Student: How does a nanobody grip a surface where greasy side chains lie between acidic and basic ones? The target is a Novacetimonas restriction endonuclease.

Target sequence: MGEKRKQTSSKTEVHNEPAIEVKSNKVTLTVLNDTIRKKESVGAELIAIVSTQGFTKPAREEAKKRNISVAVIPEAVIIEHRKDREKDKK

Starting nanobody: QVQLVESGGGLVQPGGSLRLSCVASGFPSIIDVFNWFRQAPGKEREFVAGVNTFGGNPYYADSVKGRFTVSRDDAKNTVYLQMNSLKPEDTGVYYCKRFDFGTFEALWGQGTQVTVSS

Structure prediction before any mutation:
Amino acid sequence: MGEKRKQTSSKTEVHNEPAIEVKSNKVTLTVLNDTIRKKESVGAELIAIVSTQGFTKPAREEAKKRNISVAVIPEAVIIEHRKDREKDKK
Amino acid sequence: QVQLVESGGGLVQPGGSLRLSCVASGFPSIIDVFNWFRQAPGKEREFVAGVNTFGGNPYYADSVKGRFTVSRDDAKNTVYLQMNSLKPEDTGVYYCKRFDFGTFEALWGQGTQVTVSS
């Protein structure tokens, strides 16, 4: 079964959409570089990386150098999603 | 209800300009990414330009760099695509796509037609 269940299997096929990654851990320079390498190996351009734990200074500097957007998702966003799931249990 | 509404398309001569808008409504908190795509008749829907609403540099397909500019107005939950030096090959239906980091879901607008012809 070679089916991919990412975005591409749901609806409209798209061409050349850049990659955006979400990390649940603090993004160090090593994590950033590994992420870049993995995306390049499948022909994708990493244009943004989002973390719930933040970025080290070297990681932020390298992302800026490569024109990769960085952002932190507030923990409250994740908690709101969990609260909605808990309301559904009633 | 959550909605994306594109507008600003039209008919323009080569070398002309248009500004597209993508208005997002029904979203209580905006941690998301907006990407513009276009689709010419008989072709795949292709990436054009994008921006996140939480800060960061816009990014562009090579074919539009230097001619197109993405900007945003957080107060209006609106993303703009300024298209300058338009060429016939820019003709197509332009769609915005929003990815929500809270729900991990993507939503497409219905599209706005851009036609570049003399």

Tutor: It has to cover hydrophobic surface without stranding charges. Initially, its framework lies along the target's loop around His15, while its CDR loops reach strand residues such as Ile20 and Val50. Numbering is sequential along each chain, not an antibody scheme. Every structure and outcome here is computed, not measured.

Student: In the binder's CDR3, Phe99 has no steady partner, while Phe101 rests on target Ile20, Val22, Val50 and Ile73. Does F99R+F101I damage the interface?

Tutor: No, predicted binding improves, so this design becomes the reference that further swaps build on. Arg99 forms a salt bridge with target Glu17, plausibly outweighing the reduced reach of Ile101, which keeps only Val22.

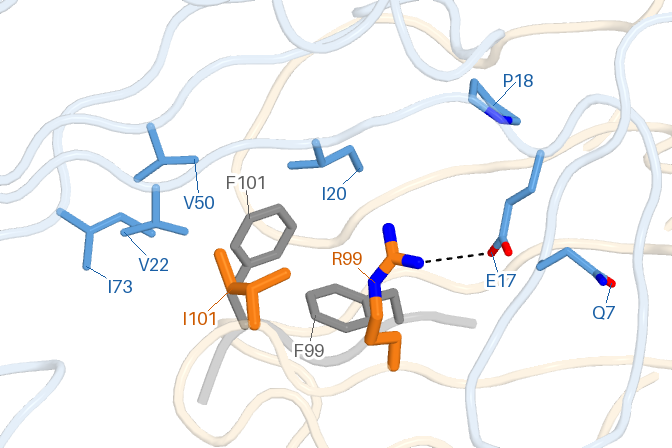
F99R+F101I is shown with old side chains gray, new ones orange, and target residues including Glu17 and Val22 blue. Dashes in these pictures mark polar contacts in a single prediction; some don't hold up in repeat predictions, and the text doesn't count them.

Student: CDR2's Gly56 grazes target Ser69, and CDR3's Asp100 hydrogen-bonds to target His81 and pairs with Arg85. Is binding better or worse after G56D+D100K?

Tutor: Far worse, the prediction says. No reliable pose emerges, though lysine may be repelled by Arg85.

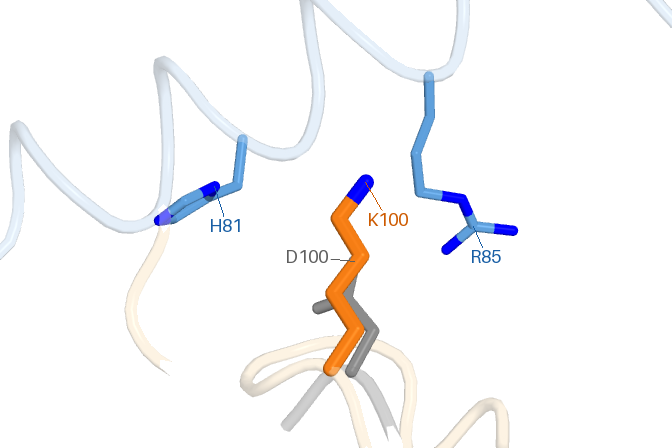
D100K is shown beside target His81 and Arg85.

Student: Does G56L+G102R enhance binding? Gly56 skims target Ser69, and the backbone of CDR3's Gly102 hydrogen-bonds to target Arg82.

Tutor: No, modelled binding diminishes. The binder shifts, with Leu56 against target Ala48 and Ala71 and Arg102 hardly reaching His81. Another positive charge probably suits this basic helix poorly.

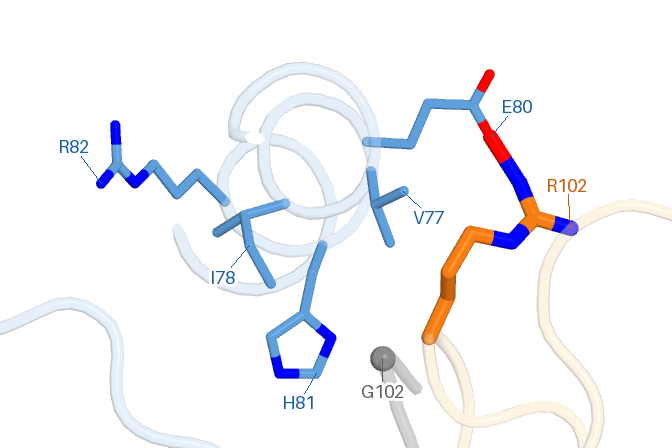
G102R appears near target His81 and Arg82.

Student: Asp100 holds target His81 and Arg85, and Ile101 touches target Val22. Is D100N+I101T harmful?

Tutor: Yes, binding is expected to suffer. Asn100 only brushes His81, and Thr101 skims Ile20 and Val22. Losing charge and hydrophobic surface together may explain it.

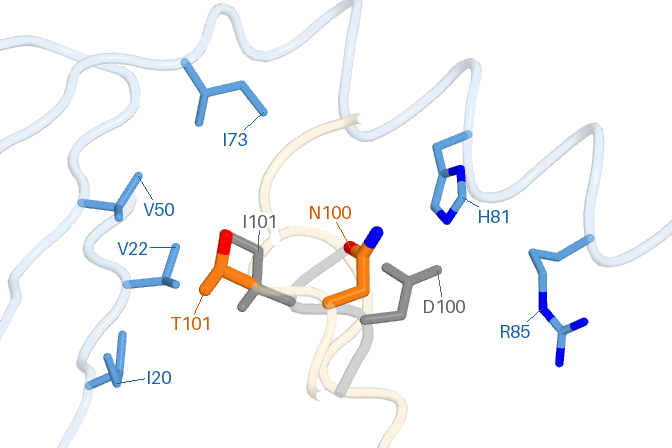
D100N+I101T is drawn with target Ile20, Val22, His81 and Arg85.

Student: CDR2's Phe54 covers target Val50 and Ile73, while Asp100 pairs with target Arg85. Better or worse with F54H+D100R?

Tutor: Much worse, as modelled. Without a trustworthy pose, I can only suspect charge repulsion and a polar ring on greasy surface.

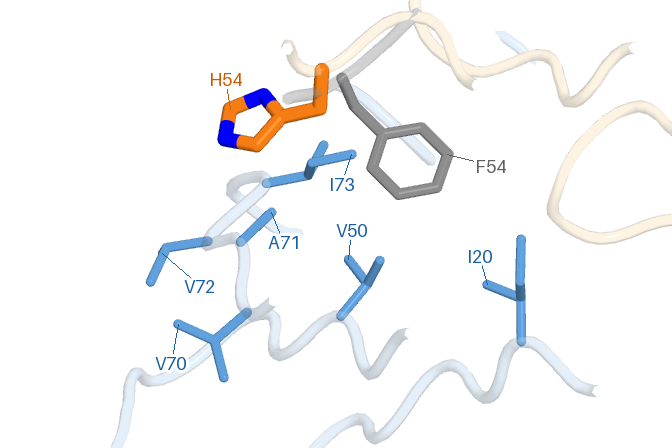
F54H is overlaid on the reference pose near target Val50 and Ile73.

Student: Binder Asp100 and Thr103 both contact target Arg85. Does D100G+T103I strengthen binding?

Tutor: No, it is predicted to weaken. The pose moves, Gly100 has no lasting partner, and Ile103 just grazes target His81, suggesting a looser hold on the helix.

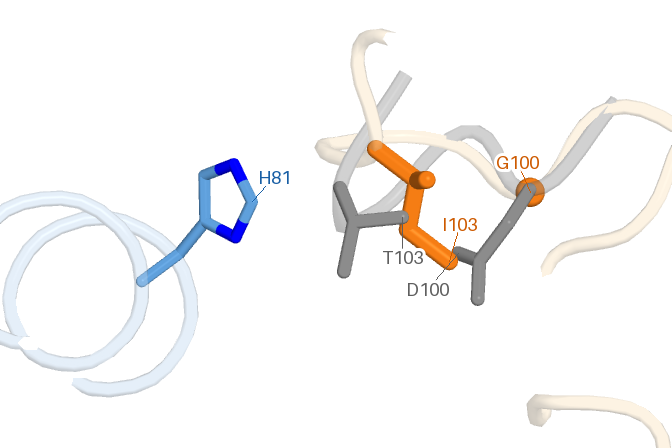
D100G+T103I is shown near target His81, with the old binder laid onto the new pose.

Student: CDR3's Arg99 pairs with target Glu17, and its Glu105 with target Arg85 and Lys89. Does R99H+E105Q hurt?

Tutor: Yes, computed binding suffers. Those salt bridges vanish, as does binder Asn35's hydrogen bond to Glu17. Either swap could be responsible.

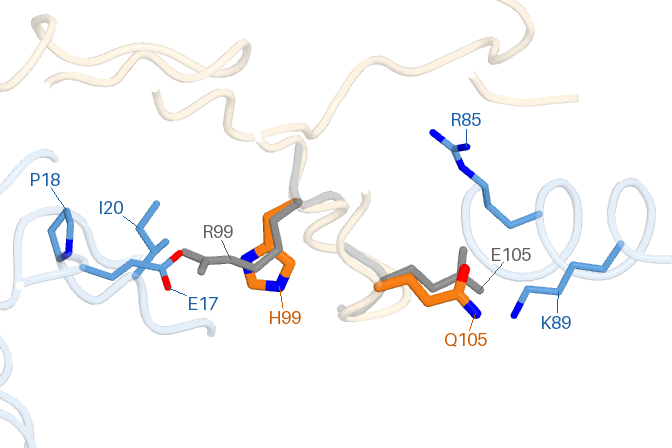
R99H+E105Q appears with target Glu17, Arg85 and Lys89.

Student: Phe54 lies on target Val50 and Ile73, and CDR3's Arg98 sits near the like-charged target Arg85. Which way does F54L+R98E move binding?

Tutor: Toward weaker, in the prediction. Glu98 and binder Asp32 both gain salt bridges to Arg85, while Leu54 touches Val50 and Ala71. Perhaps losing the aromatic ring costs more than these pairs return.

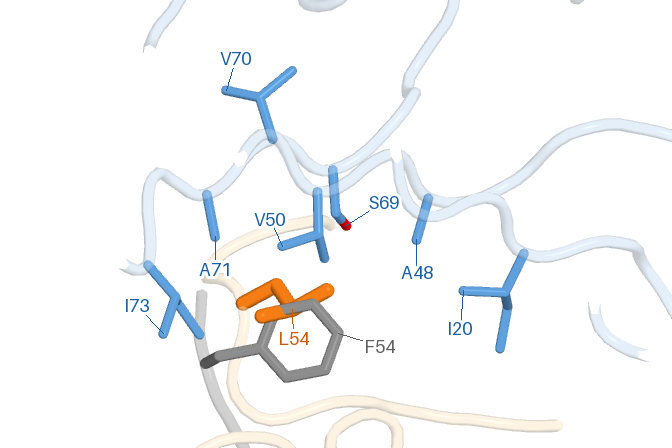
F54L is drawn beside target Val50, Ala71 and Ile73.

Student: CDR1's Pro28 has no stable contact, and Arg98 neighbours target Arg85. Is binding enhanced by P28I+R98T?

Tutor: No, it is predicted to decline. Neither new residue engages steadily, and the binder shifts, taking its Ile31 off target Ile73 and His81. The original residues may support loop shape.

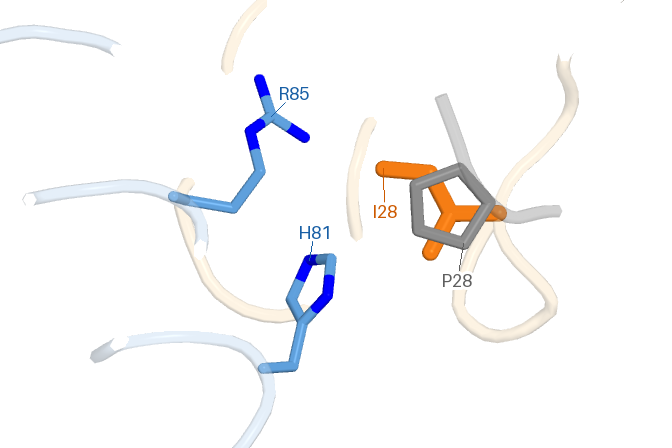
P28I is shown with target His81 and Arg85.

Student: CDR1's Val33 touches target Ile20, and CDR2's Tyr59 spans target Pro18 and Ile47. Would V33I+Y59N damage the interface?

Tutor: Yes, modelled binding drops. Ile33 keeps Ile20, but Asn59 loses Pro18, probably because a small polar group cannot replace a ring against proline.

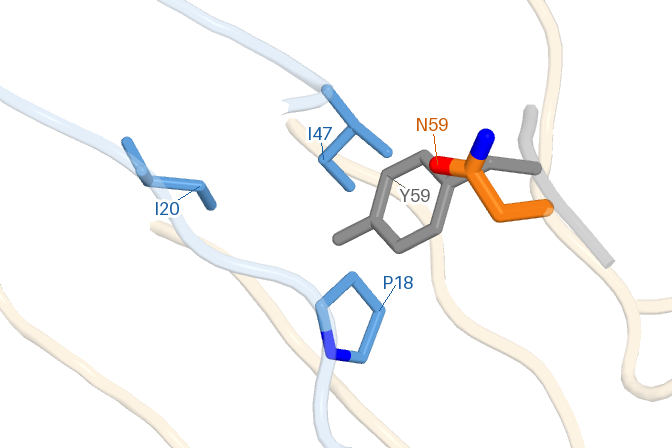
Y59N appears beside target Pro18 and Ile47.

Student: With Phe54 on target Val50 and Ile73, and Gly102 bonded to target Arg82, is F54L+G102Q better or worse?

Tutor: Worse, by prediction. In a shifted pose, Leu54 meets target Ser69 and Ala71, and Gln102 meets Val77. Both Leu54 designs lose ground, hinting that the ring matters, though neither isolates it.

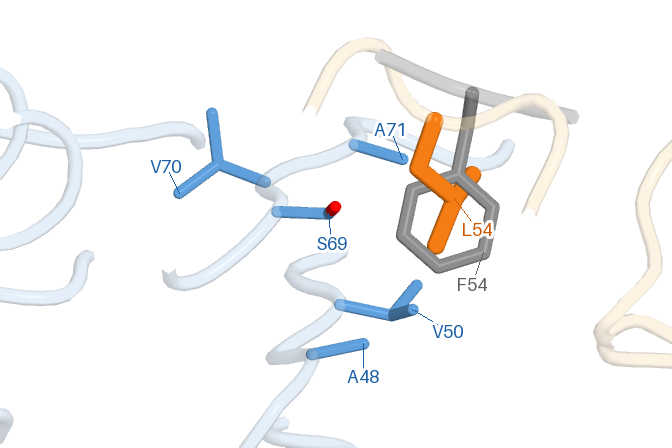
F54L is shown near target Val50, Ser69 and Ala71, with the old binder laid onto the new pose.

Student: Arg98 sits close to target Arg85, while Glu105 bridges to target Arg85 and Lys89. Does R98F+E105Q improve binding?

Tutor: No, predicted binding is essentially unaltered, so the reference stays. Phe98 finds no steady partner and Gln105 merely brushes Lys89. Relief from repulsion may offset the lost bridges.

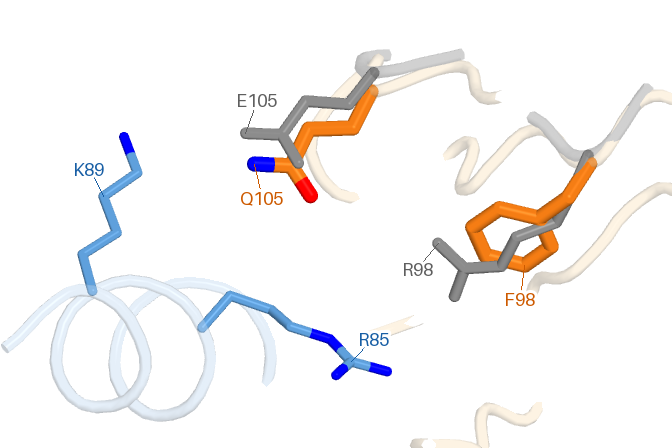
R98F+E105Q is drawn with target Arg85 and Lys89.

Student: CDR1's Ile31 rests on target Ile73 and His81, and CDR3's Lys97 pairs with target Glu17. Is I31E+K97N damaging?

Tutor: Yes, binding is expected to suffer greatly. There is no dependable pose, but putting charge against Ile73 and removing a partner of Glu17 could both be costly.

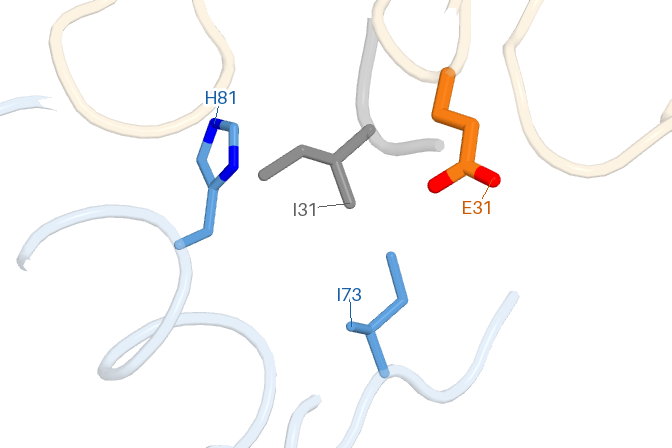
I31E is overlaid on the reference pose beside target Ile73 and His81.

Student: Ile31 touches target Ile73 and His81, and Asp100 holds target His81 and Arg85. Better or worse after I31L+D100L?

Tutor: Neither, the prediction is similar and the reference stands. Leu31 adds target Ile78, and Leu100 lies against Arg82 and Arg85. This packing, with a new bridge from binder Asp32 to Arg85, may compensate for the missing acid.

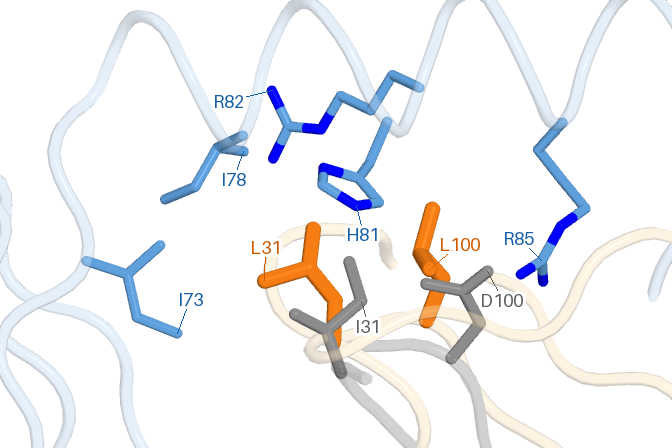
I31L+D100L appears among target Ile73, Ile78, His81, Arg82 and Arg85.

Student: Gly56 skims target Ser69, and Asp100 pairs with target Arg85. Does G56R+D100E enhance binding?

Tutor: No, computed binding falls sharply, with no credible pose to explain why. The acid is retained, so bulk or charge at 56, or glutamate's extra length, may be responsible.

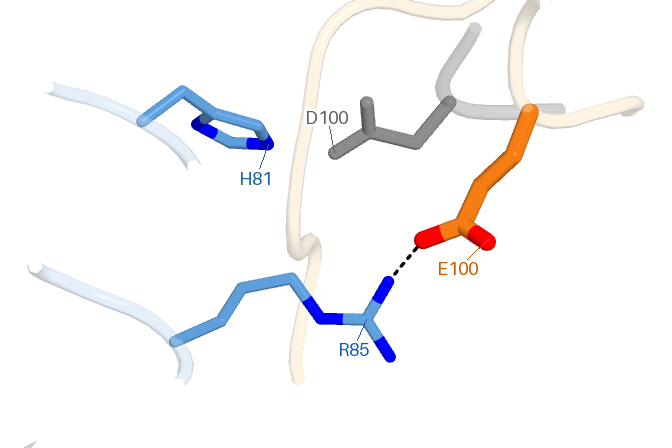
D100E is shown with target His81 and Arg85.

Student: Tyr59 covers target Pro18 and Ile47, and Glu105 pairs with target Arg85 and Lys89. Does Y59L+E105S hurt?

Tutor: Yes, severely in the prediction. Leu59 keeps both partners, while Ser105 loses its own. Since R98F+E105Q tolerates losing those bridges, the missing tyrosine or the remaining binder Arg98 may contribute.

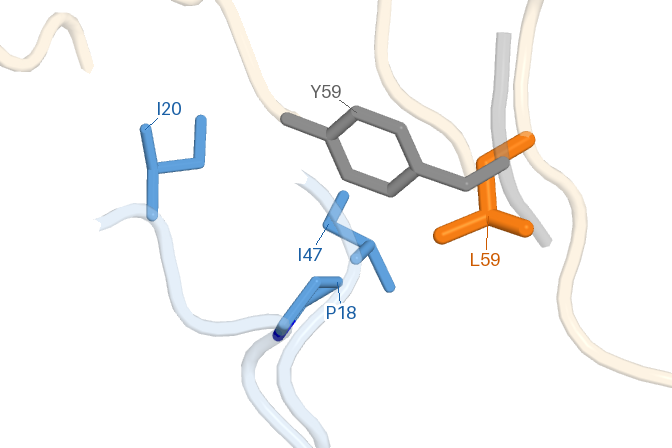
Y59L is drawn beside target Pro18 and Ile47.

Student: Lys97 bridges to target Glu17, and Asp100 to target Arg85. Is K97H+D100G better or worse?

Tutor: Far worse, as modelled. No convincing pose forms, plausibly because charge pairing is lost at both the target's loop and its helix.

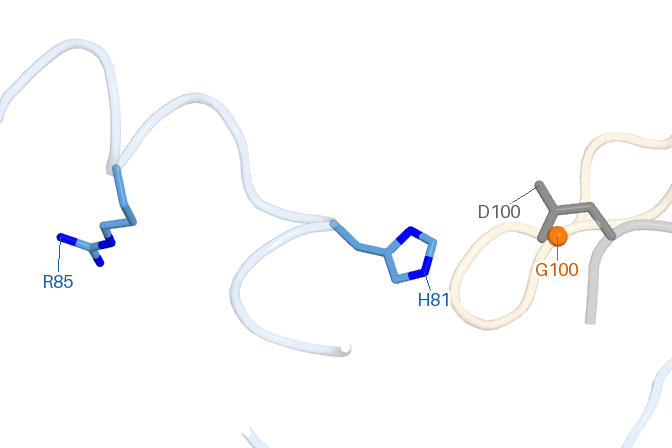
D100G appears with target His81 and Arg85.

Student: Ile31 contacts target Ile73 and His81, and Gly102's backbone bonds to target Arg82. Is binding enhanced by I31F+G102I?

Tutor: Yes, predicted binding is enhanced, making this the reference. Phe31 keeps both partners and adds target Val77 and Ile78, while Ile102 meets Val22, Ile78 and His81. Together they probably bury enough hydrophobic surface to outweigh binder Asp100's lost salt bridge.

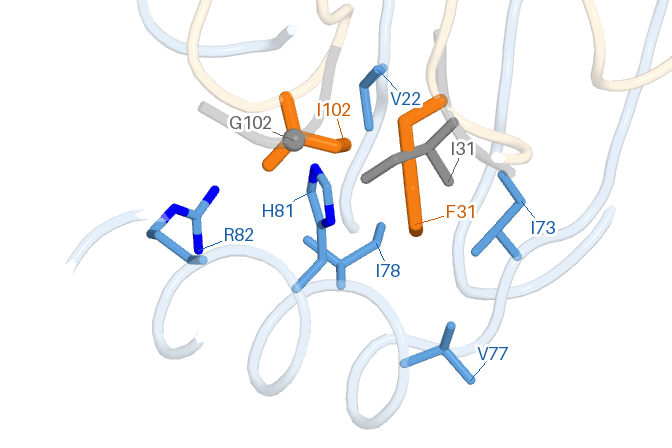
I31F+G102I is shown among target Val22, Ile73, Val77, Ile78 and His81.

Student: Which design comes out best overall?

Tutor: The one carrying I31F+F99R+F101I+G102I. It is predicted to bind far better than the start, with moderate confidence in its interface.

Final sequence: QVQLVESGGGLVQPGGSLRLSCVASGFPSIFDVFNWFRQAPGKEREFVAGVNTFGGNPYYADSVKGRFTVSRDDAKNTVYLQMNSLKPEDTGVYYCKRRDIITFEALWGQGTQVTVSS

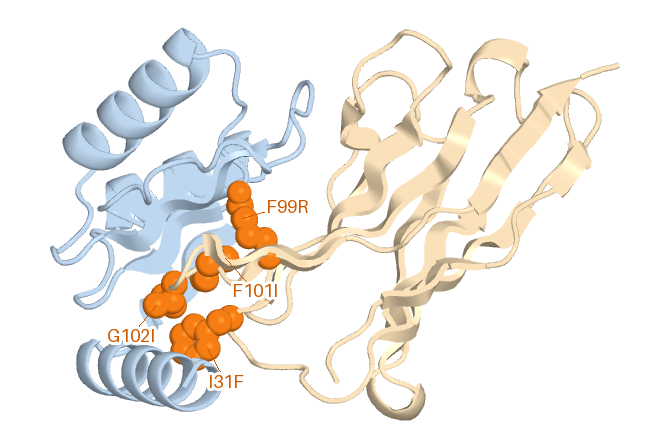
The final complex shows the target in pale blue, the binder in pale orange and the changed side chains as orange spheres.

Student: So what does this target want from a binder?

Tutor: The predictions favor hydrophobic packing flanked by complementary charges, although paired swaps leave individual credit uncertain. Binder Phe31 and Ile102 cover the target helix around Ile78 and His81, Ile101 covers target Ile20 and Val22, and aromatic Phe54 and Tyr59 lie across the neighbouring nonpolar surface.

Framework Arg45 and Phe47 make backbone hydrogen bonds with target His15. Binder Lys97 supplies a positive charge for target Glu17, and Glu105 a negative one for target Arg85 and Lys89. Arg99 is retained, but its bridge is absent from the final interface. At binder position 100, aspartate suits target His81, though leucine is tolerated alongside I31L.

The predictions argue against designs that aim positive charge at the basic helix, enlarge Gly56, replace Lys97, or trade the binder's hydrophobic contacts for polar side chains.